The target is a bacterial adenine phosphoribosyltransferase, a purine salvage enzyme.

Target sequence: MKLEKIIRNVPNYPKKGILFRDITSLLENNKAFNFTIKKMKNITKKLIFTKIAAIESRGFVFASVLSYLTKKPLILIRKKNKLPGKTLVQKFKLEYGYDTIEVHKTSLKNSDKVLVIDDLIATGGTALAAAKLIERTKAKVTAFIFLIDLFDLPGNKKLKSKNYKTFSLIKFPGH

The binder is a nanobody, numbered sequentially along its chain rather than by an antibody scheme.

Starting sequence: EVQLVESGGGLVQAGGSLRLSCVASGIDISNNQMAWYRQPPGNERDWVATIYGSSTKYADSVKGRFTVSRDNAKNTLYLQMNSLEPEDTATYYCWDLQKDIWGQGTLVTVSS

Predicted structure:
């Protein structure tokens, strides 16, 4: 199955010259979604991890299924002010502006090895911020799993340069 | 200048044992997730075992027969292979998952 052909490509969205990679077409296709989960699960078989971290919000879709299949706890990394209680907070730069992500202070400890799941890697800001949050708890990052790598954007290179292993199922150009 | 070099392969009869070594130079593997893979003749590389810190994980086909370990002082990864079967015949590779670096491989041939 060629997942690239399933992803709906929306030209000039949200701006002229951008080719938006819309994963909703994959999610609505049960065969494609099952194939995606199977490929991600196969990657997890060879990895050592104690917990799965999901990046808000599209990362939740894949991470929750993997948490169920692998029987590993699911840790939510959310936007600012979405988690109640004590959190660790990490601000990061976007292509346009800034954003903030958080994780509960008590969710991770120094013995944890964390598999991080998101739908897409572009500039790397969110993924790097997630790695920083995890490592501030003294936990380690096992790897990142993405559905889509926008391969001509710097995100994947930035993660690799900081000694993070990344896996991606499909590759698209970023523009 | 970064290298992973496997050694210890050879010809062994079924039921026998071998210990493979993977010596790292130019990188420190002590805190990295490391793995062994094997490539049977004419086939794709198959995962064998992974080690990360003190934790280990094995493919079902080798569980109970193979043991992965490391000696951080020697910057060396090991694979102890016991109760070898002809189906274990392959070129064995070590992999530094964090750096995405592979060794050149060492051939293991298990005769019946």
């Amino acid at each position: 199955m060629k997942l690239e052909k399933i992803i709906r490509n929306v030209p000039n969205y949200p701006k002229k010259g951008i080719l938006f990679r819309d994963i909703t077409s994959l999610l609505e296709n049960n065969k494609a979604f099952n194939f995606t989960i199977k490929k991600m699960k196969n990657i997890t078989k060879k990895l050592i991890f104690t917990k799965i971290a999901a990046i808000e919000s599209r990362g939740f879709v894949f991470a929750s299924v993997l948490s169920y299949l692998t029987k590993k706890p699911l840790i939510l990394i959310r936007k600012k002010n979405k988690l109640p209680g004590k959190t660790l907070v990490q601000k990061f730069k976007l292509e346009y502006g800034y954003d903030t992500i958080e994780v509960h202070k008590t969710s991770l400890k120094n013995s944890d090895k964390v598999l991080v799941i998101d739908d897409l890697i572009a500039t790397g800001g969110t993924a790097l911020a997630a790695a920083k949050l995890i490592e501030r708890t003294k936990a380690k990052v096992t790897a990142f799993i993405f559905l889509i790598d926008l391969f001509d954007l710097p995100g994947n290179k930035k993660l690799k340069s900081k000694n993070y292993k990344t896996f991606s199922l499909i590759k698209f150009p970023g523009h | 200048e970064v290298q992973l070099v496997e050694s210890g392969g050879g010809l062994v009869q079924a039921g026998g044992s071998l210990r493979l070594s993977c010596v790292a130079s130019g990188i420190d593997i002590s805190n990295n997730q490391m793995a062994w893979y094997r490539q049977p003749p004419g086939n794709e590389r198959d995962w064998v075992a992974t080690i990360y810190g003190s934790s280990t994980k094995y493919a079902d086909s080798v569980k109970g027969r193979f043991t992965v370990s490391r000696d951080n002082a020697k910057n060396t990864l090991y694979l102890q292979m016991n109760s070898l079967e002809p189906e274990d015949t392959a070129t064995y590779y070590c992999w530094d998952l964090q750096k995405d670096i592979w060794g050149q491989g060492t051939l293991v041939t298990v005769s019946s």

The site is rich in lysine. On the target, helical Lys45 and Lys46 lead into a loop carrying Leu47 and Ile48, joined by strand residue Lys113 and the loop stretches Lys140 to Thr142 and Asn163 to Lys165. The binder's CDR2 sits around Ile48, while CDR3 faces Asn163 and Lys165. All structures and outcomes here are computed, not measured. Each round modifies the parent, the best design so far.

## Round 1: positions 31, 52, 97 and 98

When Asn31Tyr, Tyr52Asn, Leu97Glu and Gln98Thr enter the parent, predicted binding weakens greatly. The variant cannot be placed reliably on the target. In the parent, Tyr52 lies against the target's Ile48, Lys113, Lys140 and Thr142, and Leu97 against its Lys165. Small or charged replacements could forfeit that packing, though no single change can be blamed.

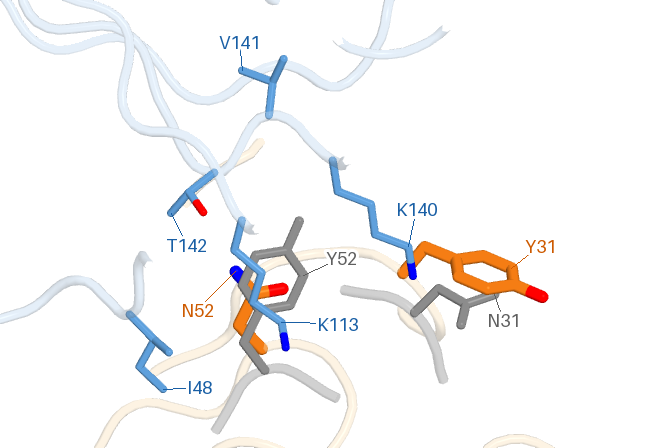
Tyr52Asn and Asn31Tyr with target Ile48, Lys113 and Lys140 to Thr142; old side chains are gray, new ones orange and target residues blue. Here and below, any dashes link polar atoms that lie close in one sampled model; the text goes by what most predictions agree on, which may be fewer bonds.

## Round 2: positions 52 and 55

If Tyr52Trp and Ser55Met go ahead, the parent is predicted to be outperformed. Trp52 keeps the tyrosine's four packing partners but drops its hydrogen bond to the target's Val141 backbone. Met55 retains the serine's contact with Ile48 and also reaches the target's Thr50 and Lys113. Broader nonpolar coverage plausibly explains the pair's gain, and both are carried forward.

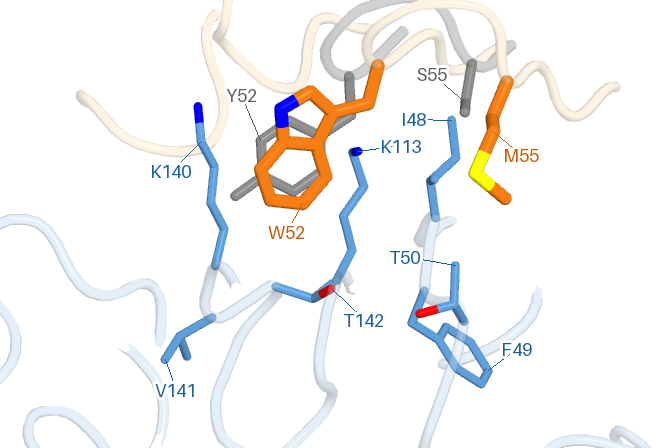
Tyr52Trp and Ser55Met with target Ile48, Thr50, Lys113, Lys140 and Thr142.

## Round 3: position 99

With Lys99Arg, the binder likely ranks alongside the parent. Either long, positive side chain rests against the target's Asn163, so this CDR3 swap offers little new. The parent stays.

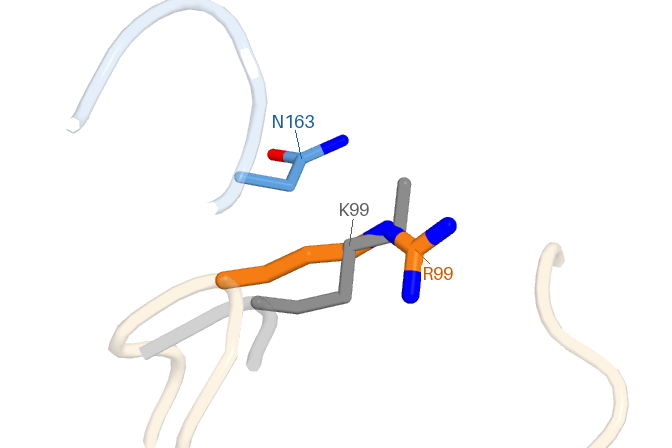
Lys99Arg with target Asn163.

## Round 4: position 57

Introducing Lys57Tyr sharply weakens predicted binding, and no dependable pose emerges. The parent's Lys57, in CDR2, hydrogen bonds to the backbone of the target's Thr44 and Leu47 and leans on Leu47 and Ile48. A bulky, rigid ring may not fit where the flexible lysine does. Lys57 stays.

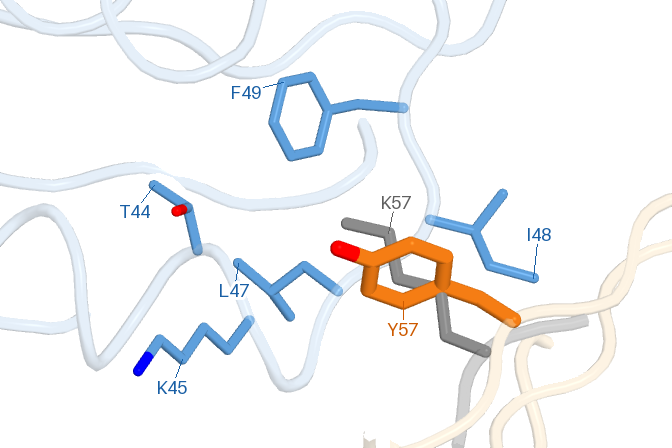
Lys57Tyr with target Thr44, Lys45, Leu47 and Ile48.

## Round 5: positions 33 and 100

If Gln33Met and Asp100Glu are made, the parent is expected to remain the better binder. Met33, in CDR1, touches the target's Leu47, Ile48 and Thr142 but cannot reproduce the glutamine's hydrogen bond to the Ile48 backbone. Glu100 keeps the salt bridge to the target's Lys165, while the binder's Trp95 loses contact with that lysine. Either loss could matter.

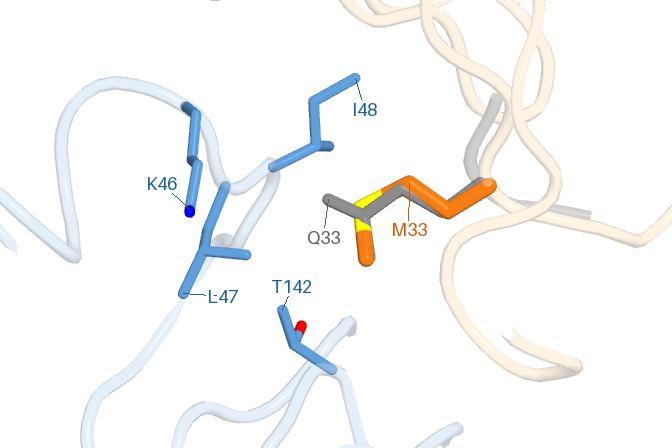
Gln33Met with target Leu47, Ile48 and Thr142.

## Round 6: positions 51, 57, 97 and 100

With Ile51Leu, Lys57Tyr, Leu97Ile and Asp100Thr, the binder likely ranks far below the parent. Its placement is uncertain. Tyr57, already damaging alone, could account for this, and Thr100 removes the charge that pairs with the target's Lys165. We learn little about the other two changes.

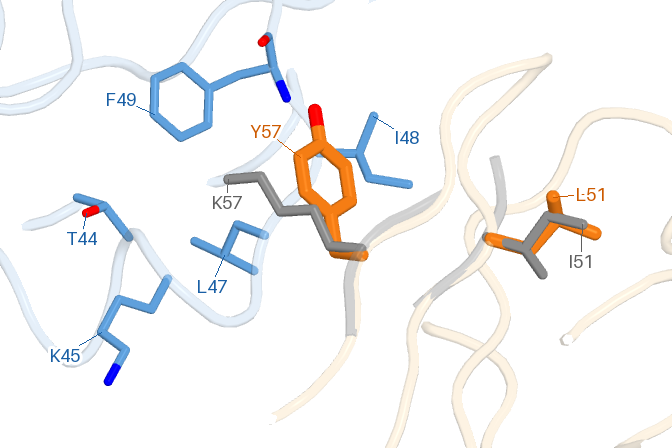
Lys57Tyr and Ile51Leu, laid onto the parent's pose, with target Thr44, Lys45, Leu47 and Ile48.

## Round 7: positions 55, 57, 98 and 99

When Met55Asp, Lys57Val, Gln98Phe and Lys99Arg are introduced, predicted binding improves. Asp55 still touches the target's Ile48 and now forms a salt bridge with Lys113, where methionine only packed. Val57 gives up the lysine's backbone hydrogen bonds yet sits against Ile48, suggesting that a compact side chain can do without them. Phe98 rests on the target's Asn163, which the glutamine only grazed, while Arg99 largely withdraws from it.

The binder's Gln33 also gains a hydrogen bond to the Thr142 backbone, and the Trp52 backbone gains one to Lys113. Less positive charge should suit this lysine-rich surface, but the credit belongs to the set, and all four join the parent.

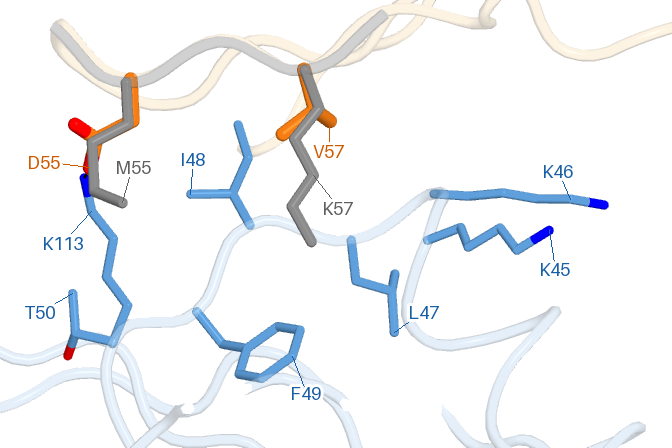
Lys57Val and Met55Asp with target Leu47, Ile48, Thr50 and Lys113.

## Round 8: positions 50, 51, 97 and 98

If Thr50Ser, Ile51His, Leu97Glu and Phe98Pro go ahead, the parent is predicted to be much the better binder. The variant finds no convincing pose. The binder's Thr50 hydrogen bonds to the target's Lys46 backbone and contacts Ile48; serine keeps the hydroxyl but lacks the methyl. Glu97 and Pro98 may also disturb CDR3, so the cause is unresolved.

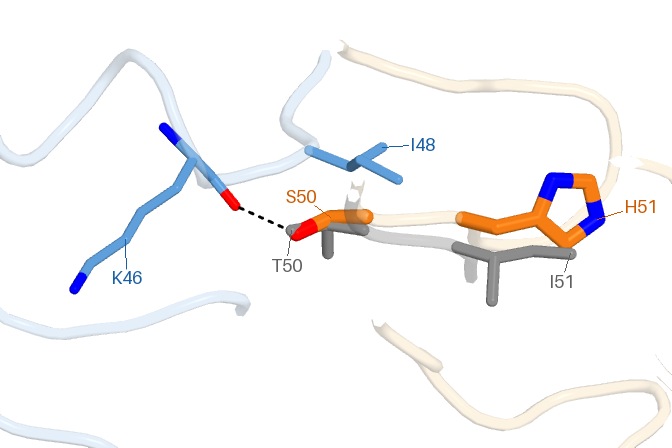
Binder changes Thr50Ser and Ile51His with target Lys46 and Ile48.

## Round 9: positions 33, 52, 98 and 100

With Gln33Tyr, Trp52Tyr, Phe98Asn and Asp100Glu, the binder likely falls far below the parent. There is no trustworthy pose to inspect. Tyrosine at 52 was workable in the starting design, which casts some suspicion on Tyr33: it replaces an amide bonded to the target backbone at both Ile48 and Thr142. That remains an inference.

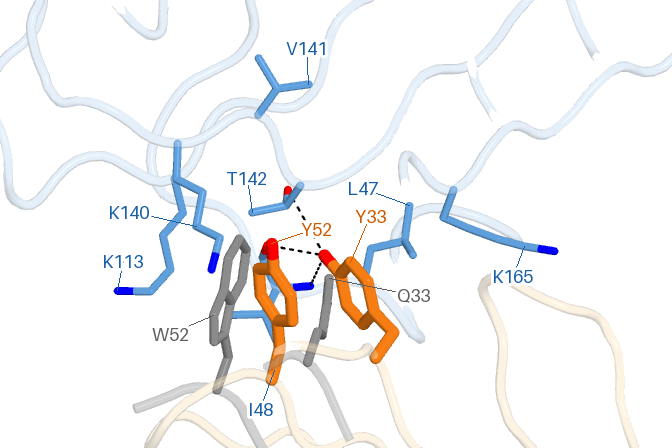
Trp52Tyr and Gln33Tyr with target Ile48, Lys113, Lys140 and Thr142.

## Round 10: position 52

When Trp52Met is made alone, predicted binding drops steeply. Methionine still reaches the target's Ile48, Lys113 and Lys140, but loses Val141, Thr142 and the backbone hydrogen bond to Lys113. The binder's Gln33 also lets go of Thr142. A broad ring seems to span this patch as a thin, flexible chain cannot, and Trp52 stays.

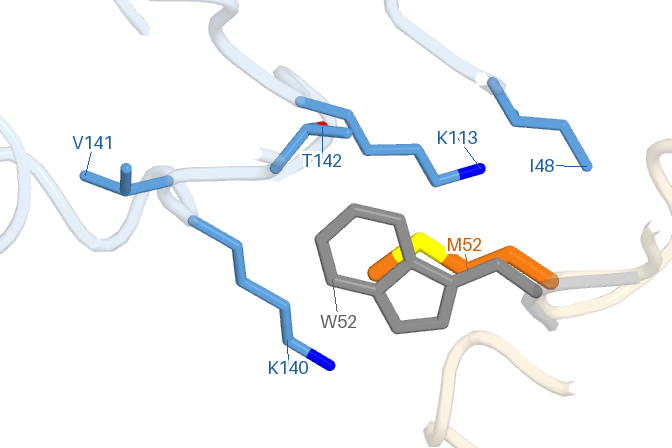
Trp52Met with target Ile48, Lys113 and Lys140 to Thr142.

## Round 11: position 97

If Leu97Pro goes ahead, the parent is expected to bind far better than the variant. Both residues touch the target's Lys165, so the contacts do not explain the gap. Proline restricts the backbone and removes an amide hydrogen, which may strain CDR3.

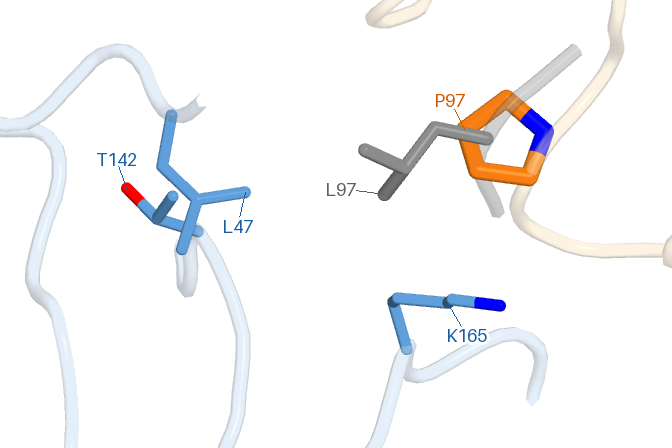
Leu97Pro with target Leu47, Thr142 and Lys165.

## Round 12: positions 52, 55, 98 and 99

With Trp52Tyr, Asp55Gly, Phe98Gln and Arg99Lys, the binder likely ranks far beneath the parent. Its pose is unreliable. Three changes restore starting residues, while Gly55 removes the side chain that meets the target's Ile48 and Lys113. Shrinking both 52 and 55 may leave CDR2 too little grip.

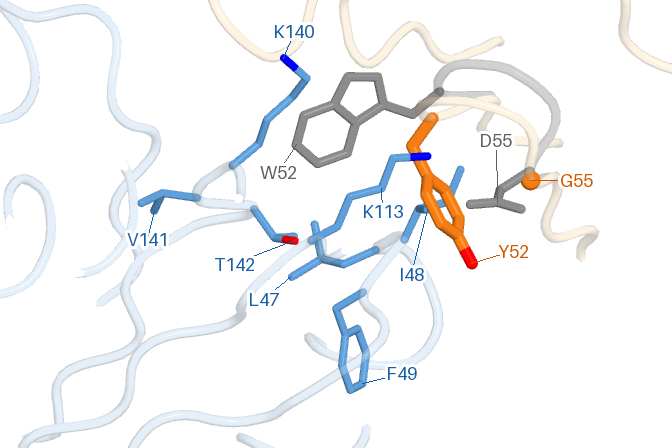
Trp52Tyr and Asp55Gly, laid onto the parent's pose, with target Ile48, Lys113 and Lys140 to Thr142.

## Round 13: position 97

When Leu97Ile is introduced alone, predicted binding improves. Isoleucine lies against the target's Lys165 as leucine did, and the binder's Phe98 actually loosens from Asn163, so the contacts offer no clear reason. Branching nearer the backbone may steady CDR3 without proline's severe constraint. Ile97 joins the parent, and its presence in round 6 shows how a combination can hide a useful change.

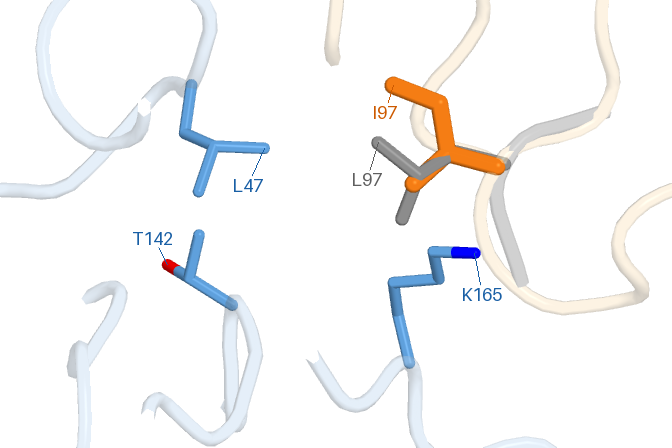
Leu97Ile with target Leu47, Thr142 and Lys165.

## Round 14: positions 52, 55, 97 and 98

If Trp52Phe, Asp55Gly, Ile97Leu and Phe98Tyr are made, the parent is predicted to stay far ahead. The variant has no well-defined placement. As in round 12, a smaller ring at 52 accompanies loss of the salt bridge to the target's Lys113, and here the gain from Ile97 is reversed too. Their shares cannot be separated.

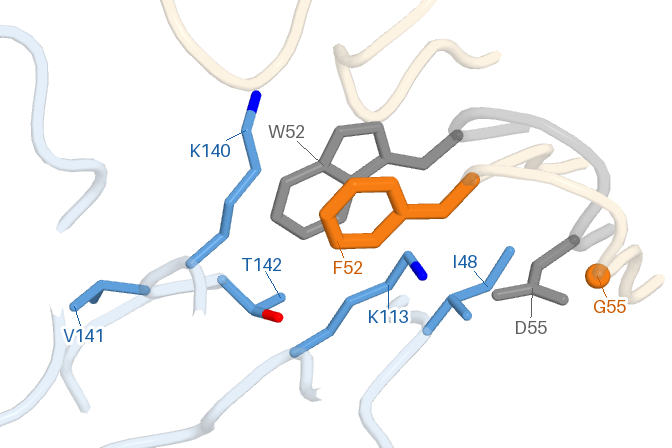
Trp52Phe and Asp55Gly with target Ile48, Lys113 and Lys140 to Thr142.

## Round 15: positions 51, 95, 97 and 99

With Ile51Val, Trp95Gly, Ile97Leu and Arg99Val, the binder likely ranks far below the parent. Position 51 still only brushes the target's Ile48, and Gly95 and Val99 make no lasting contact. The target's Lys165 loses the binder's Trp95, residue 97 and Asp100, pairing instead with Asp96 and Phe98, which also reaches target Phe167. The binder's Gln33 loses its bond to Ile48. Removing the tryptophan plausibly reorganizes CDR3, and the new contacts apparently do not compensate.

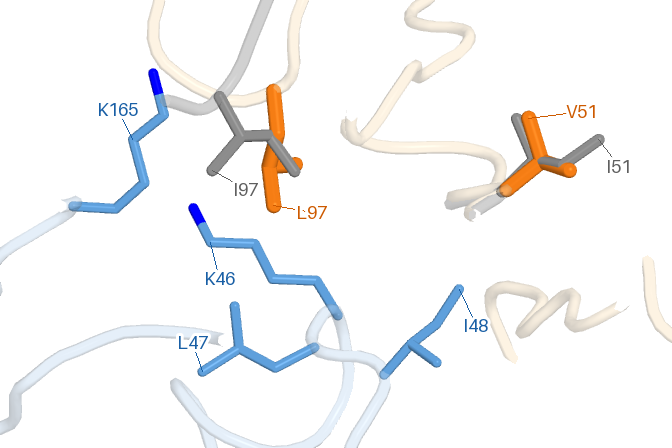
Ile97Leu and Ile51Val with target Lys46, Leu47, Ile48 and Lys165.

## What the target asks of a binder

The best design comes from round 13 and carries Tyr52Trp, Ser55Asp, Lys57Val, Leu97Ile, Gln98Phe and Lys99Arg. Its interface is modelled with confidence, and it is predicted to bind far better than the start.

Final sequence: EVQLVESGGGLVQAGGSLRLSCVASGIDISNNQMAWYRQPPGNERDWVATIWGSDTVYADSVKGRFTVSRDNAKNTLYLQMNSLEPEDTATYYCWDIFRDIWGQGTLVTVSS

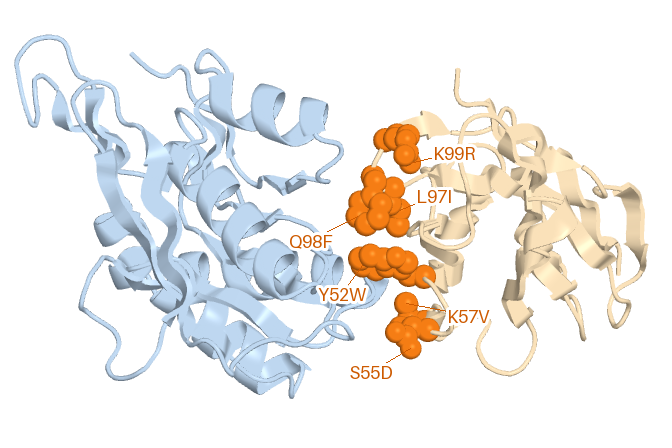
The final complex, with the target pale blue, the binder pale orange and side chains that differ from the start as orange spheres.

The predictions favor a binder that surrounds the target's Ile48 and exploits its lysines for both packing and charge. In CDR2, that means a broad aromatic at 52, preferably tryptophan, supported by acidic Asp55 facing Lys113 and compact Val57, although those two were gained only as part of a set. The binder's Gln33 and Thr50 supply hydrogen bonds to the target backbone, and framework Trp47 covers the target's Lys45 and Lys46. In CDR3, nonpolar Trp95 and Ile97 lie against the target's Lys165 while Asp100 pairs with its charge; position 99 accepts lysine or arginine.

The clearest changes to avoid are methionine at 52, tyrosine at 57 and proline at 97, each predicted to be very costly alone. Replacing Gln33, or putting glycine at 55 or 95, also looks unfavorable, though only on evidence from combined changes.